The starting design is a nanobody against a DUF1330 domain-containing protein from Pseudomonadota. Its CDR3 lies across a largely helical face of the target, while CDR1 and CDR2 reach neighbouring loops.

Target: MAVVAGEKTWTAPSGMQDFKEKLMSAYVIANYNITNPEAYKAYPRVVGPTIFNHGGEILVADYNSEQSEAGGADVTIVLRFPSKDKAKEWYNSDEYQEIVALRTENSEGFMNFVDEFKMPG

Starting design: QVQLVESGGGLVQAGGSLRLSCAASGRLDSNYHLAWFRRAPGKEREFVAAIRASGRGPYYTDSVKGRFTISRDHAKNTVSLQMNSLRPEDTAVYYCAAIRIGWGADDDLVSWGQGTRVTVSA

Numbering is sequential along each chain, not by an antibody scheme. Binder I99, I101 and W103 cover the target from P37 to G48, and binder R52 and R56 pair with target D74. Every structure here is computed, and every verdict on binding is a prediction rather than a measurement. Each candidate is built from and compared with the current lead, initially this design.

## Candidate 1

Problem: What do I99M and L109D do together in CDR3?

Solution: The modelled interface deteriorates sharply. In the current lead, I99 rests on target P37, E38 and K41, and L109 on target R45. The candidate has no reliable pose, and neither edit can be blamed separately. Both are dropped.

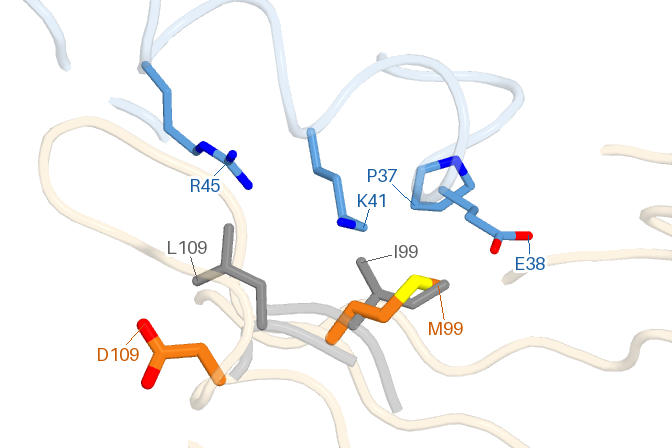
I99M and L109D by target P37, E38, K41 and R45, with old side chains gray, new ones orange and target residues blue. Throughout, dashed lines are the polar contacts of just the one model drawn; the text goes by what most predictions agree on, which may be fewer bonds.

## Candidate 2

Problem: How does R100Y in CDR3 fare?

Solution: Predicted binding is stronger, and the edit is kept. Arginine has no lasting target contact, and tyrosine only grazes target K41. Removing a positive charge near target K41 and R45 may be what helps.

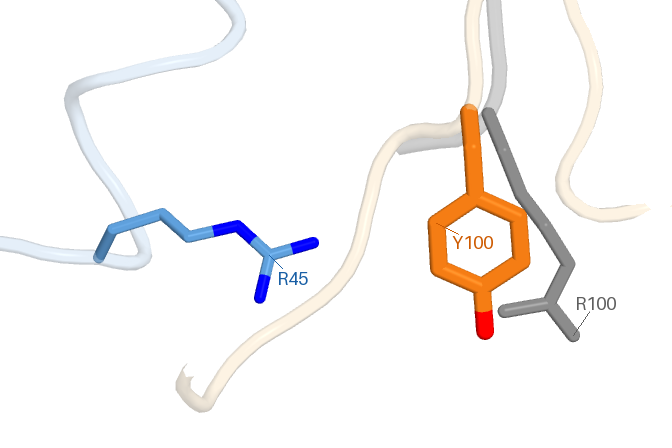
R100Y near target R45.

## Candidate 3

Problem: What follows from making CDR3 more acidic with V110D?

Solution: A large predicted gain, so D110 is carried forward. Like valine, aspartate lies against target K41, but it adds a salt bridge, the likely source of the gain. Binder R45 also pairs with target E38, and the binder's Y100 backbone hydrogen-bonds to target K41.

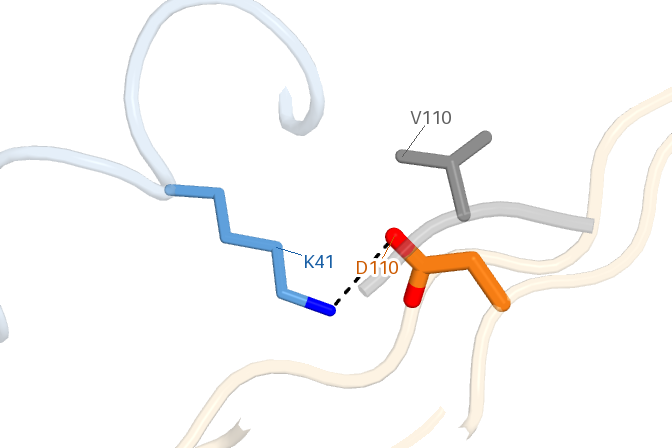
V110D beside target K41.

## Candidate 4

Problem: What happens when I101A shortens a CDR3 side chain?

Solution: This is expected to be a much weaker binder. Isoleucine nestles among target I34, P37, Y40, K41 and Y63. Alanine reaches only P37, probably leaving a largely hydrophobic patch unfilled.

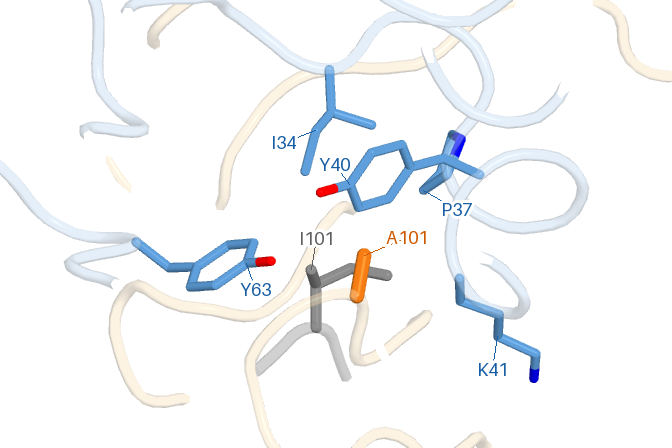
I101A among target I34, P37, Y40, K41 and Y63.

## Candidate 5

Problem: D110Y trades a CDR3 acid for an aromatic ring. With what result?

Solution: The predicted loss is large. Aspartate forms a salt bridge with target K41, which neutral tyrosine cannot supply. The candidate cannot be placed with confidence, so its contacts are unknown.

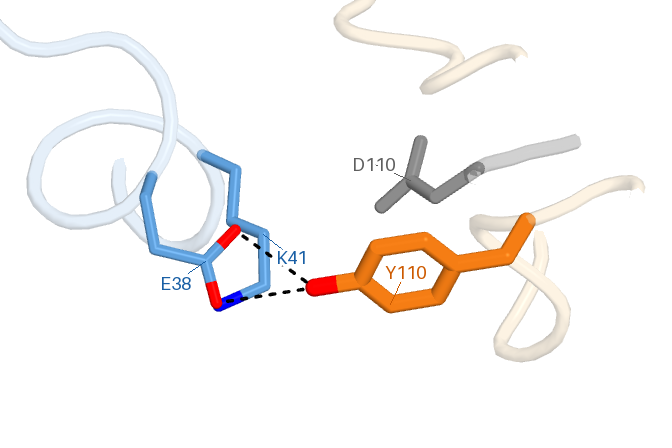
D110Y near target E38 and K41.

## Candidate 6

Problem: How does CDR2 respond to R52Y?

Solution: Predicted binding is far weaker, with no dependable pose. Arginine hydrogen-bonds to target N64 and the Y63 backbone and pairs with target D74. Tyrosine lacks the charge and probably cannot reproduce that network.

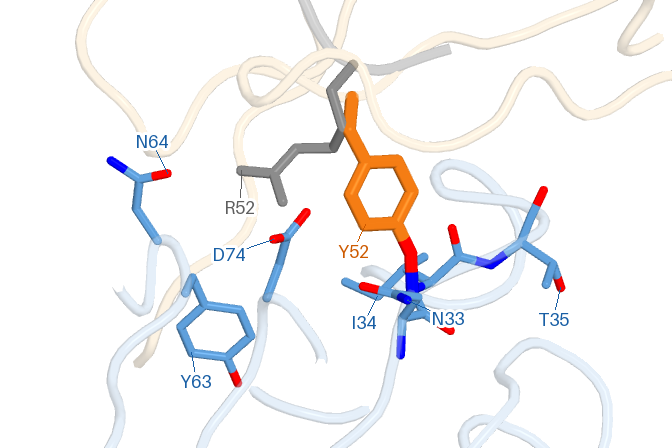
R52Y with target residues including Y63, N64 and D74.

## Candidate 7

Problem: What does the bulkier I99Y do in CDR3?

Solution: The modelled interface deteriorates greatly. Isoleucine sits on target P37 and E38, whereas tyrosine meets K41 instead. The salt bridge from binder R45 to target E38 also disappears, suggesting that the ring disturbs the surrounding fit.

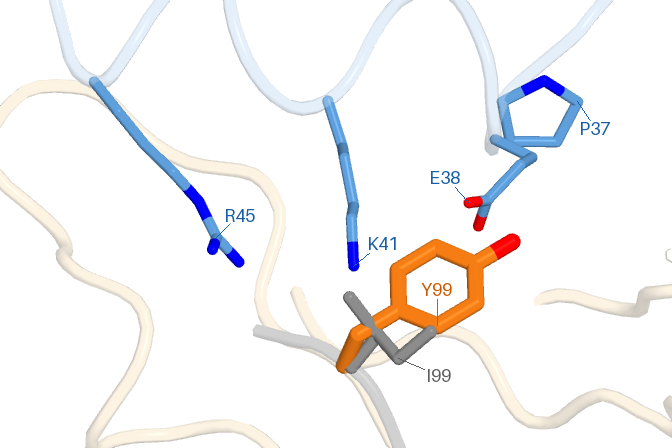
I99Y by target P37, E38, K41 and R45, with the old binder overlaid on the new pose.

## Candidate 8

Problem: What is the effect of A35R in CDR1?

Solution: A large predicted loss. Alanine just brushes target P37, and the arginine version finds no convincing pose. There may be too little room for a long, charged side chain.

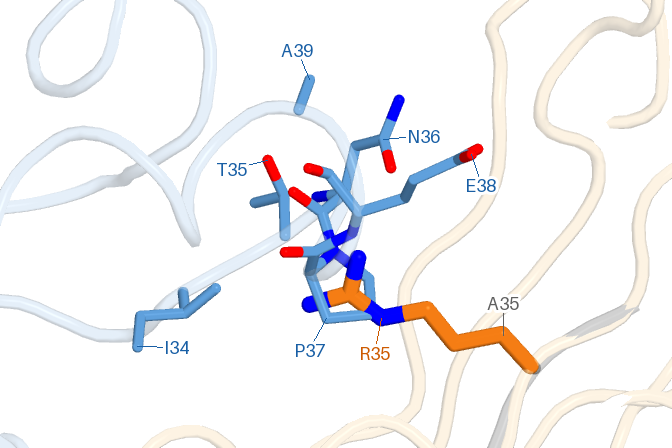
A35R overlaid on the earlier pose, near target I34 through A39.

## Candidate 9

Problem: H33F swaps one ring for another in CDR1. How does it compare?

Solution: Predicted binding is much weaker. Both rings touch target I34 and P37, so their own contacts do not explain it. Elsewhere, the backbones of binder Y100 and D106 lose hydrogen bonds to target K41, which suggests an indirect effect on CDR3.

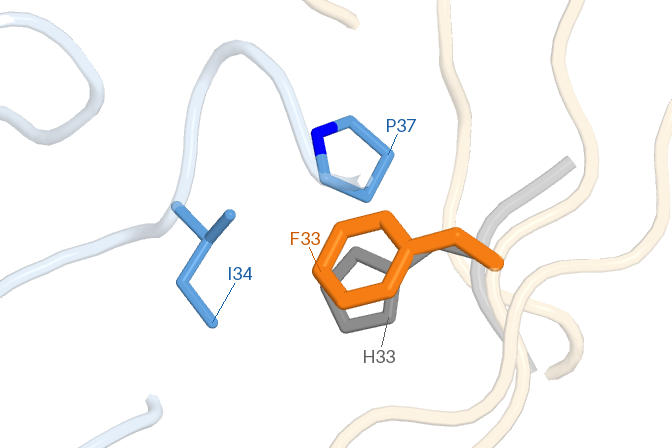
H33F against target I34 and P37.

## Candidate 10

Problem: What does Y59Q do in CDR2?

Solution: The modelled interface deteriorates. Tyrosine lies against target N33 and T35 and hydrogen-bonds to N33. Glutamine keeps only the T35 contact, so losing N33 may contribute.

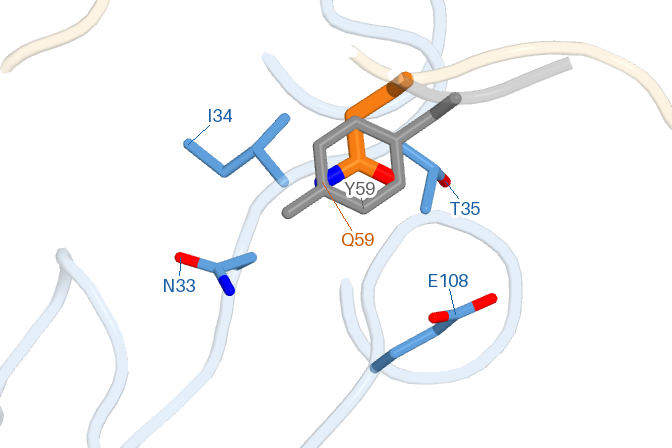
Y59Q near target N33, I34, T35 and E108.

## Candidate 11

Problem: What comes of enlarging a CDR3 side chain with I101F?

Solution: A far weaker binder is expected. Phenylalanine touches the same target residues as isoleucine, but binder S30 and N31 lose their hydrogen bonds to target N64 while other bonds form nearby. The ring may push the neighbouring loops out of position.

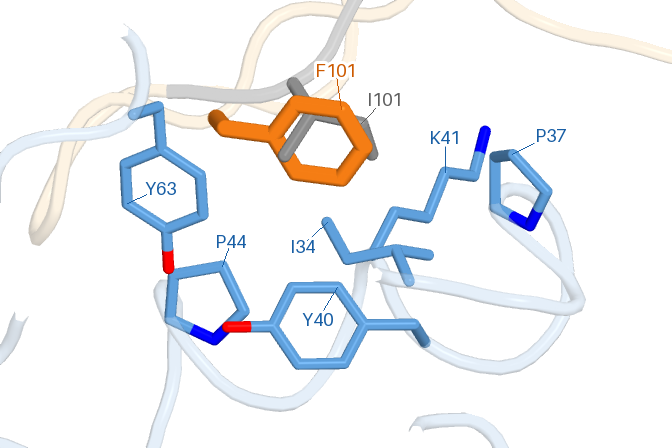
I101F among target I34, P37, Y40, K41, P44 and Y63.

## Candidate 12

Problem: How do Y59N in CDR2 and G102E in CDR3 fare together?

Solution: The modelled interface improves, and both edits join the current lead. N59 keeps target T35 but loses N33, while E102, like glycine, only skims target P44 and Y63. These contacts do not explain the gain, and neither edit is tested alone.

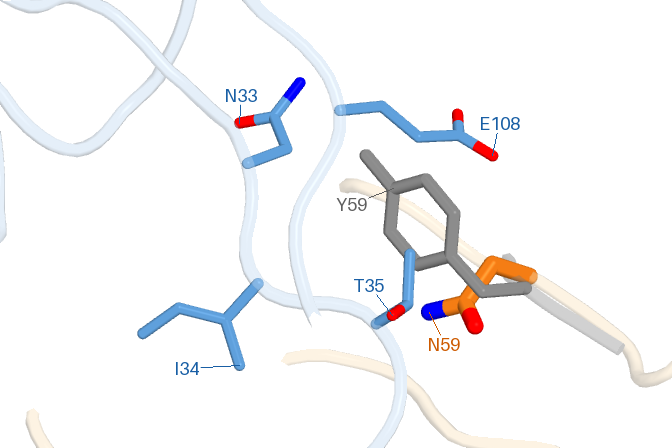
Y59N near target N33, I34, T35 and E108.

## Candidate 13

Problem: What does N31W do in CDR1?

Solution: Predicted binding is weaker. A hydrogen bond to target N64 gives way to packing against target Y63, and binder D107 loses its salt bridge to target R45. The new packing apparently does not repay the polar losses.

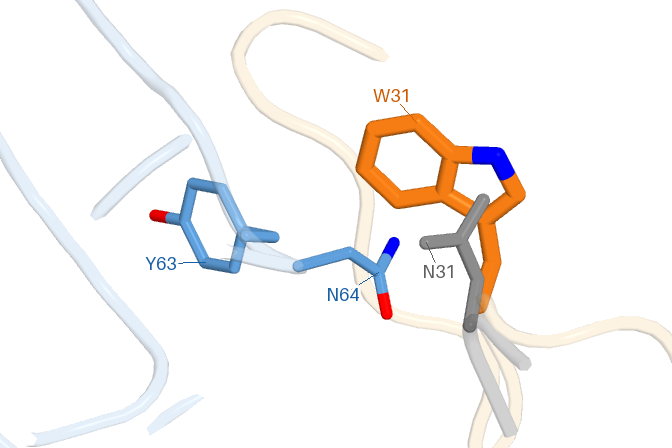
N31W beside target Y63 and N64.

## Candidate 14

Problem: How does D107W in CDR3 turn out?

Solution: It brings a predicted loss. Aspartate forms salt bridges with target K41 and R45, whereas tryptophan offers only a backbone hydrogen bond to that arginine. This basic patch again seems to prefer an acid.

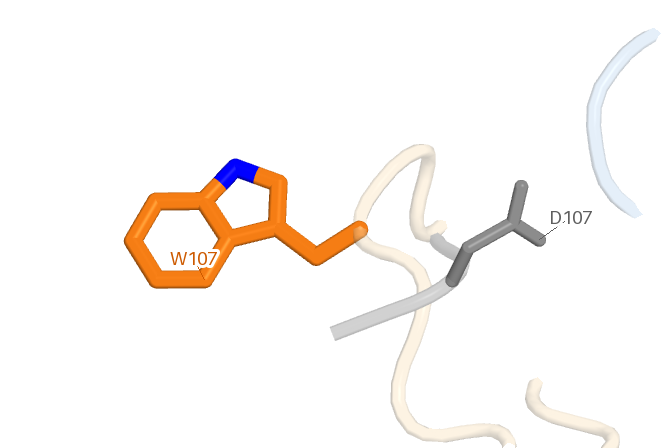
D107W, with the old binder overlaid on the new pose and no target residue close enough to draw.

## Candidate 15

Problem: N31T keeps this CDR1 position small and polar. What follows?

Solution: The candidate is expected to be a weaker binder. Threonine loses the hydrogen bond to target N64 and makes no lasting contact. Taken with N31W, this suggests that the reach and geometry of asparagine's amide matter.

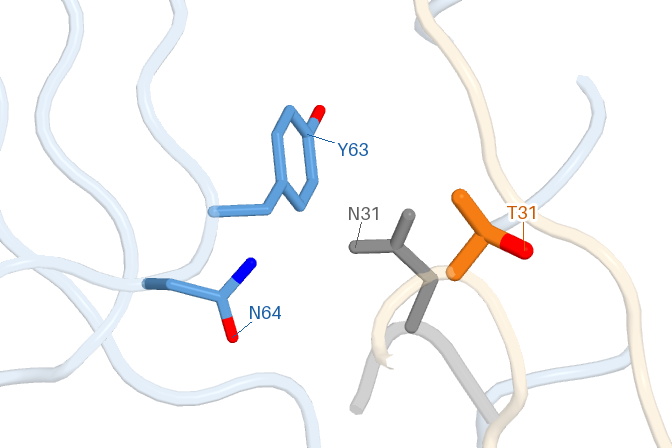
N31T beside target Y63 and N64.

## Candidate 16

Problem: What if R52Y in CDR2 comes with E102Y in CDR3?

Solution: The modelled interface deteriorates severely. Y52 touches target D74 but lacks arginine's salt bridge and hydrogen bonds, while Y102 settles against target Y63. Candidate 6 suggests that R52Y could account for the loss, but the effect of E102Y remains unknown.

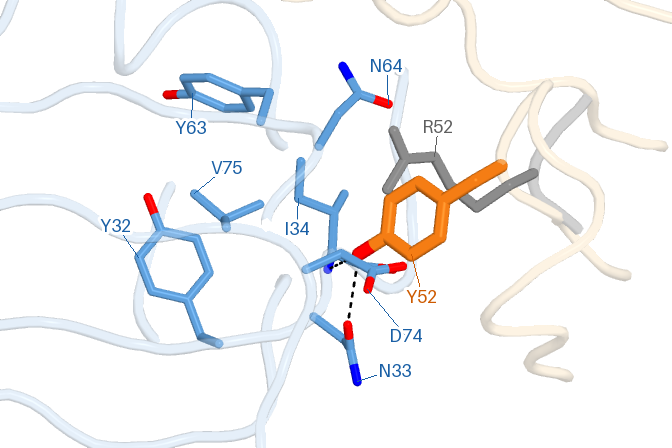
R52Y with target residues including Y63, N64 and D74.

## Candidate 17

Problem: What does removing a CDR3 ring with Y100A do?

Solution: Predicted binding is far weaker. Y100 hydrogen-bonds to target K41 through its backbone, whereas alanine hardly meets that lysine. Bonds from binder N31 to target N64 and from binder D106 to target K41 also vanish, so the ring may help shape the loop.

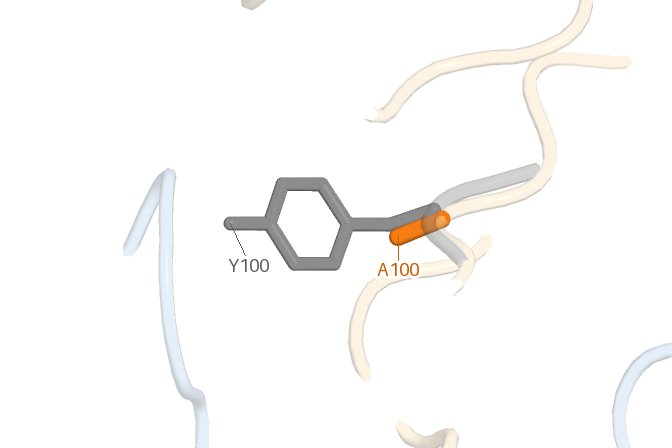
Y100A, with the old binder overlaid on the new pose and no target residue near enough to show.

## Candidate 18

Problem: How does W103S in CDR3 compare?

Solution: The predicted loss is large. Tryptophan spans target P44, V47, G48 and I58. Serine only grazes target P44, A61 and Y63, and the pose shifts, consistent with losing a hydrophobic anchor.

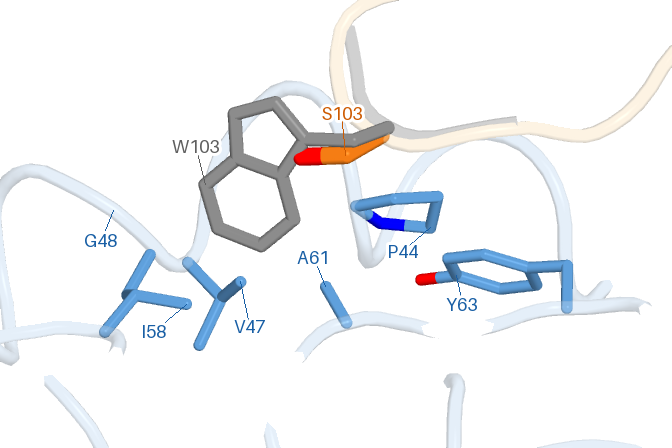
W103S by target P44, V47, G48, I58, A61 and Y63.

## What the target wants

The best design overall is candidate 12, which carries Y59N, R100Y, G102E and V110D. Its interface is confidently modelled, and it is expected to be a much stronger binder than the start.

Final design: QVQLVESGGGLVQAGGSLRLSCAASGRLDSNYHLAWFRRAPGKEREFVAAIRASGRGPNYTDSVKGRFTISRDHAKNTVSLQMNSLRPEDTAVYYCAAIYIEWGADDDLDSWGQGTRVTVSA

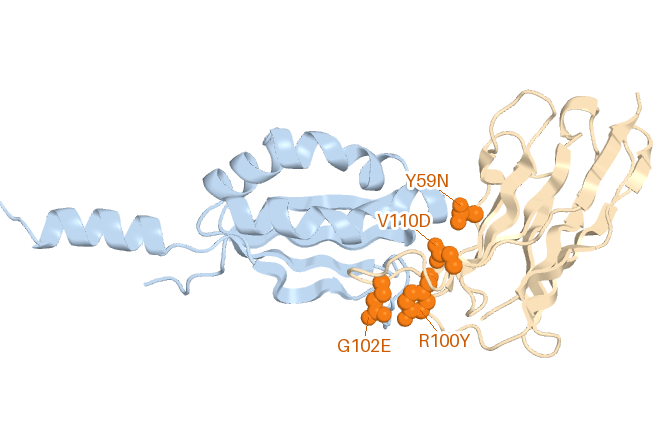
The final complex, with the target pale blue, the binder pale orange and side chains that differ from the start as orange spheres.

The predictions favor a closely fitted hydrophobic centre in CDR3: I99 on target P37 and E38, I101 among target I34, P37, Y40 and Y63, and W103 across target P44, V47, G48 and I58. Beside it they favor acids, with binder D107 facing target K41 and R45 and binder D110 facing target K41. Tyrosine is preferred at binder position 100, perhaps for loop shape.

At the target's loops, they favor binder N31 for its hydrogen bond to target N64, and binder R52 for its network with target Y63, N64 and D74. Near target P37, the binder does better keeping H33 and the small A35. Binder N59 and E102 are supported only as a pair.

The predictions argue against shrinking the binder's anchors at 101 and 103, replacing its isoleucines at 99 and 101 with rings, or trading its salt bridges and hydrogen bonds for aromatic bulk.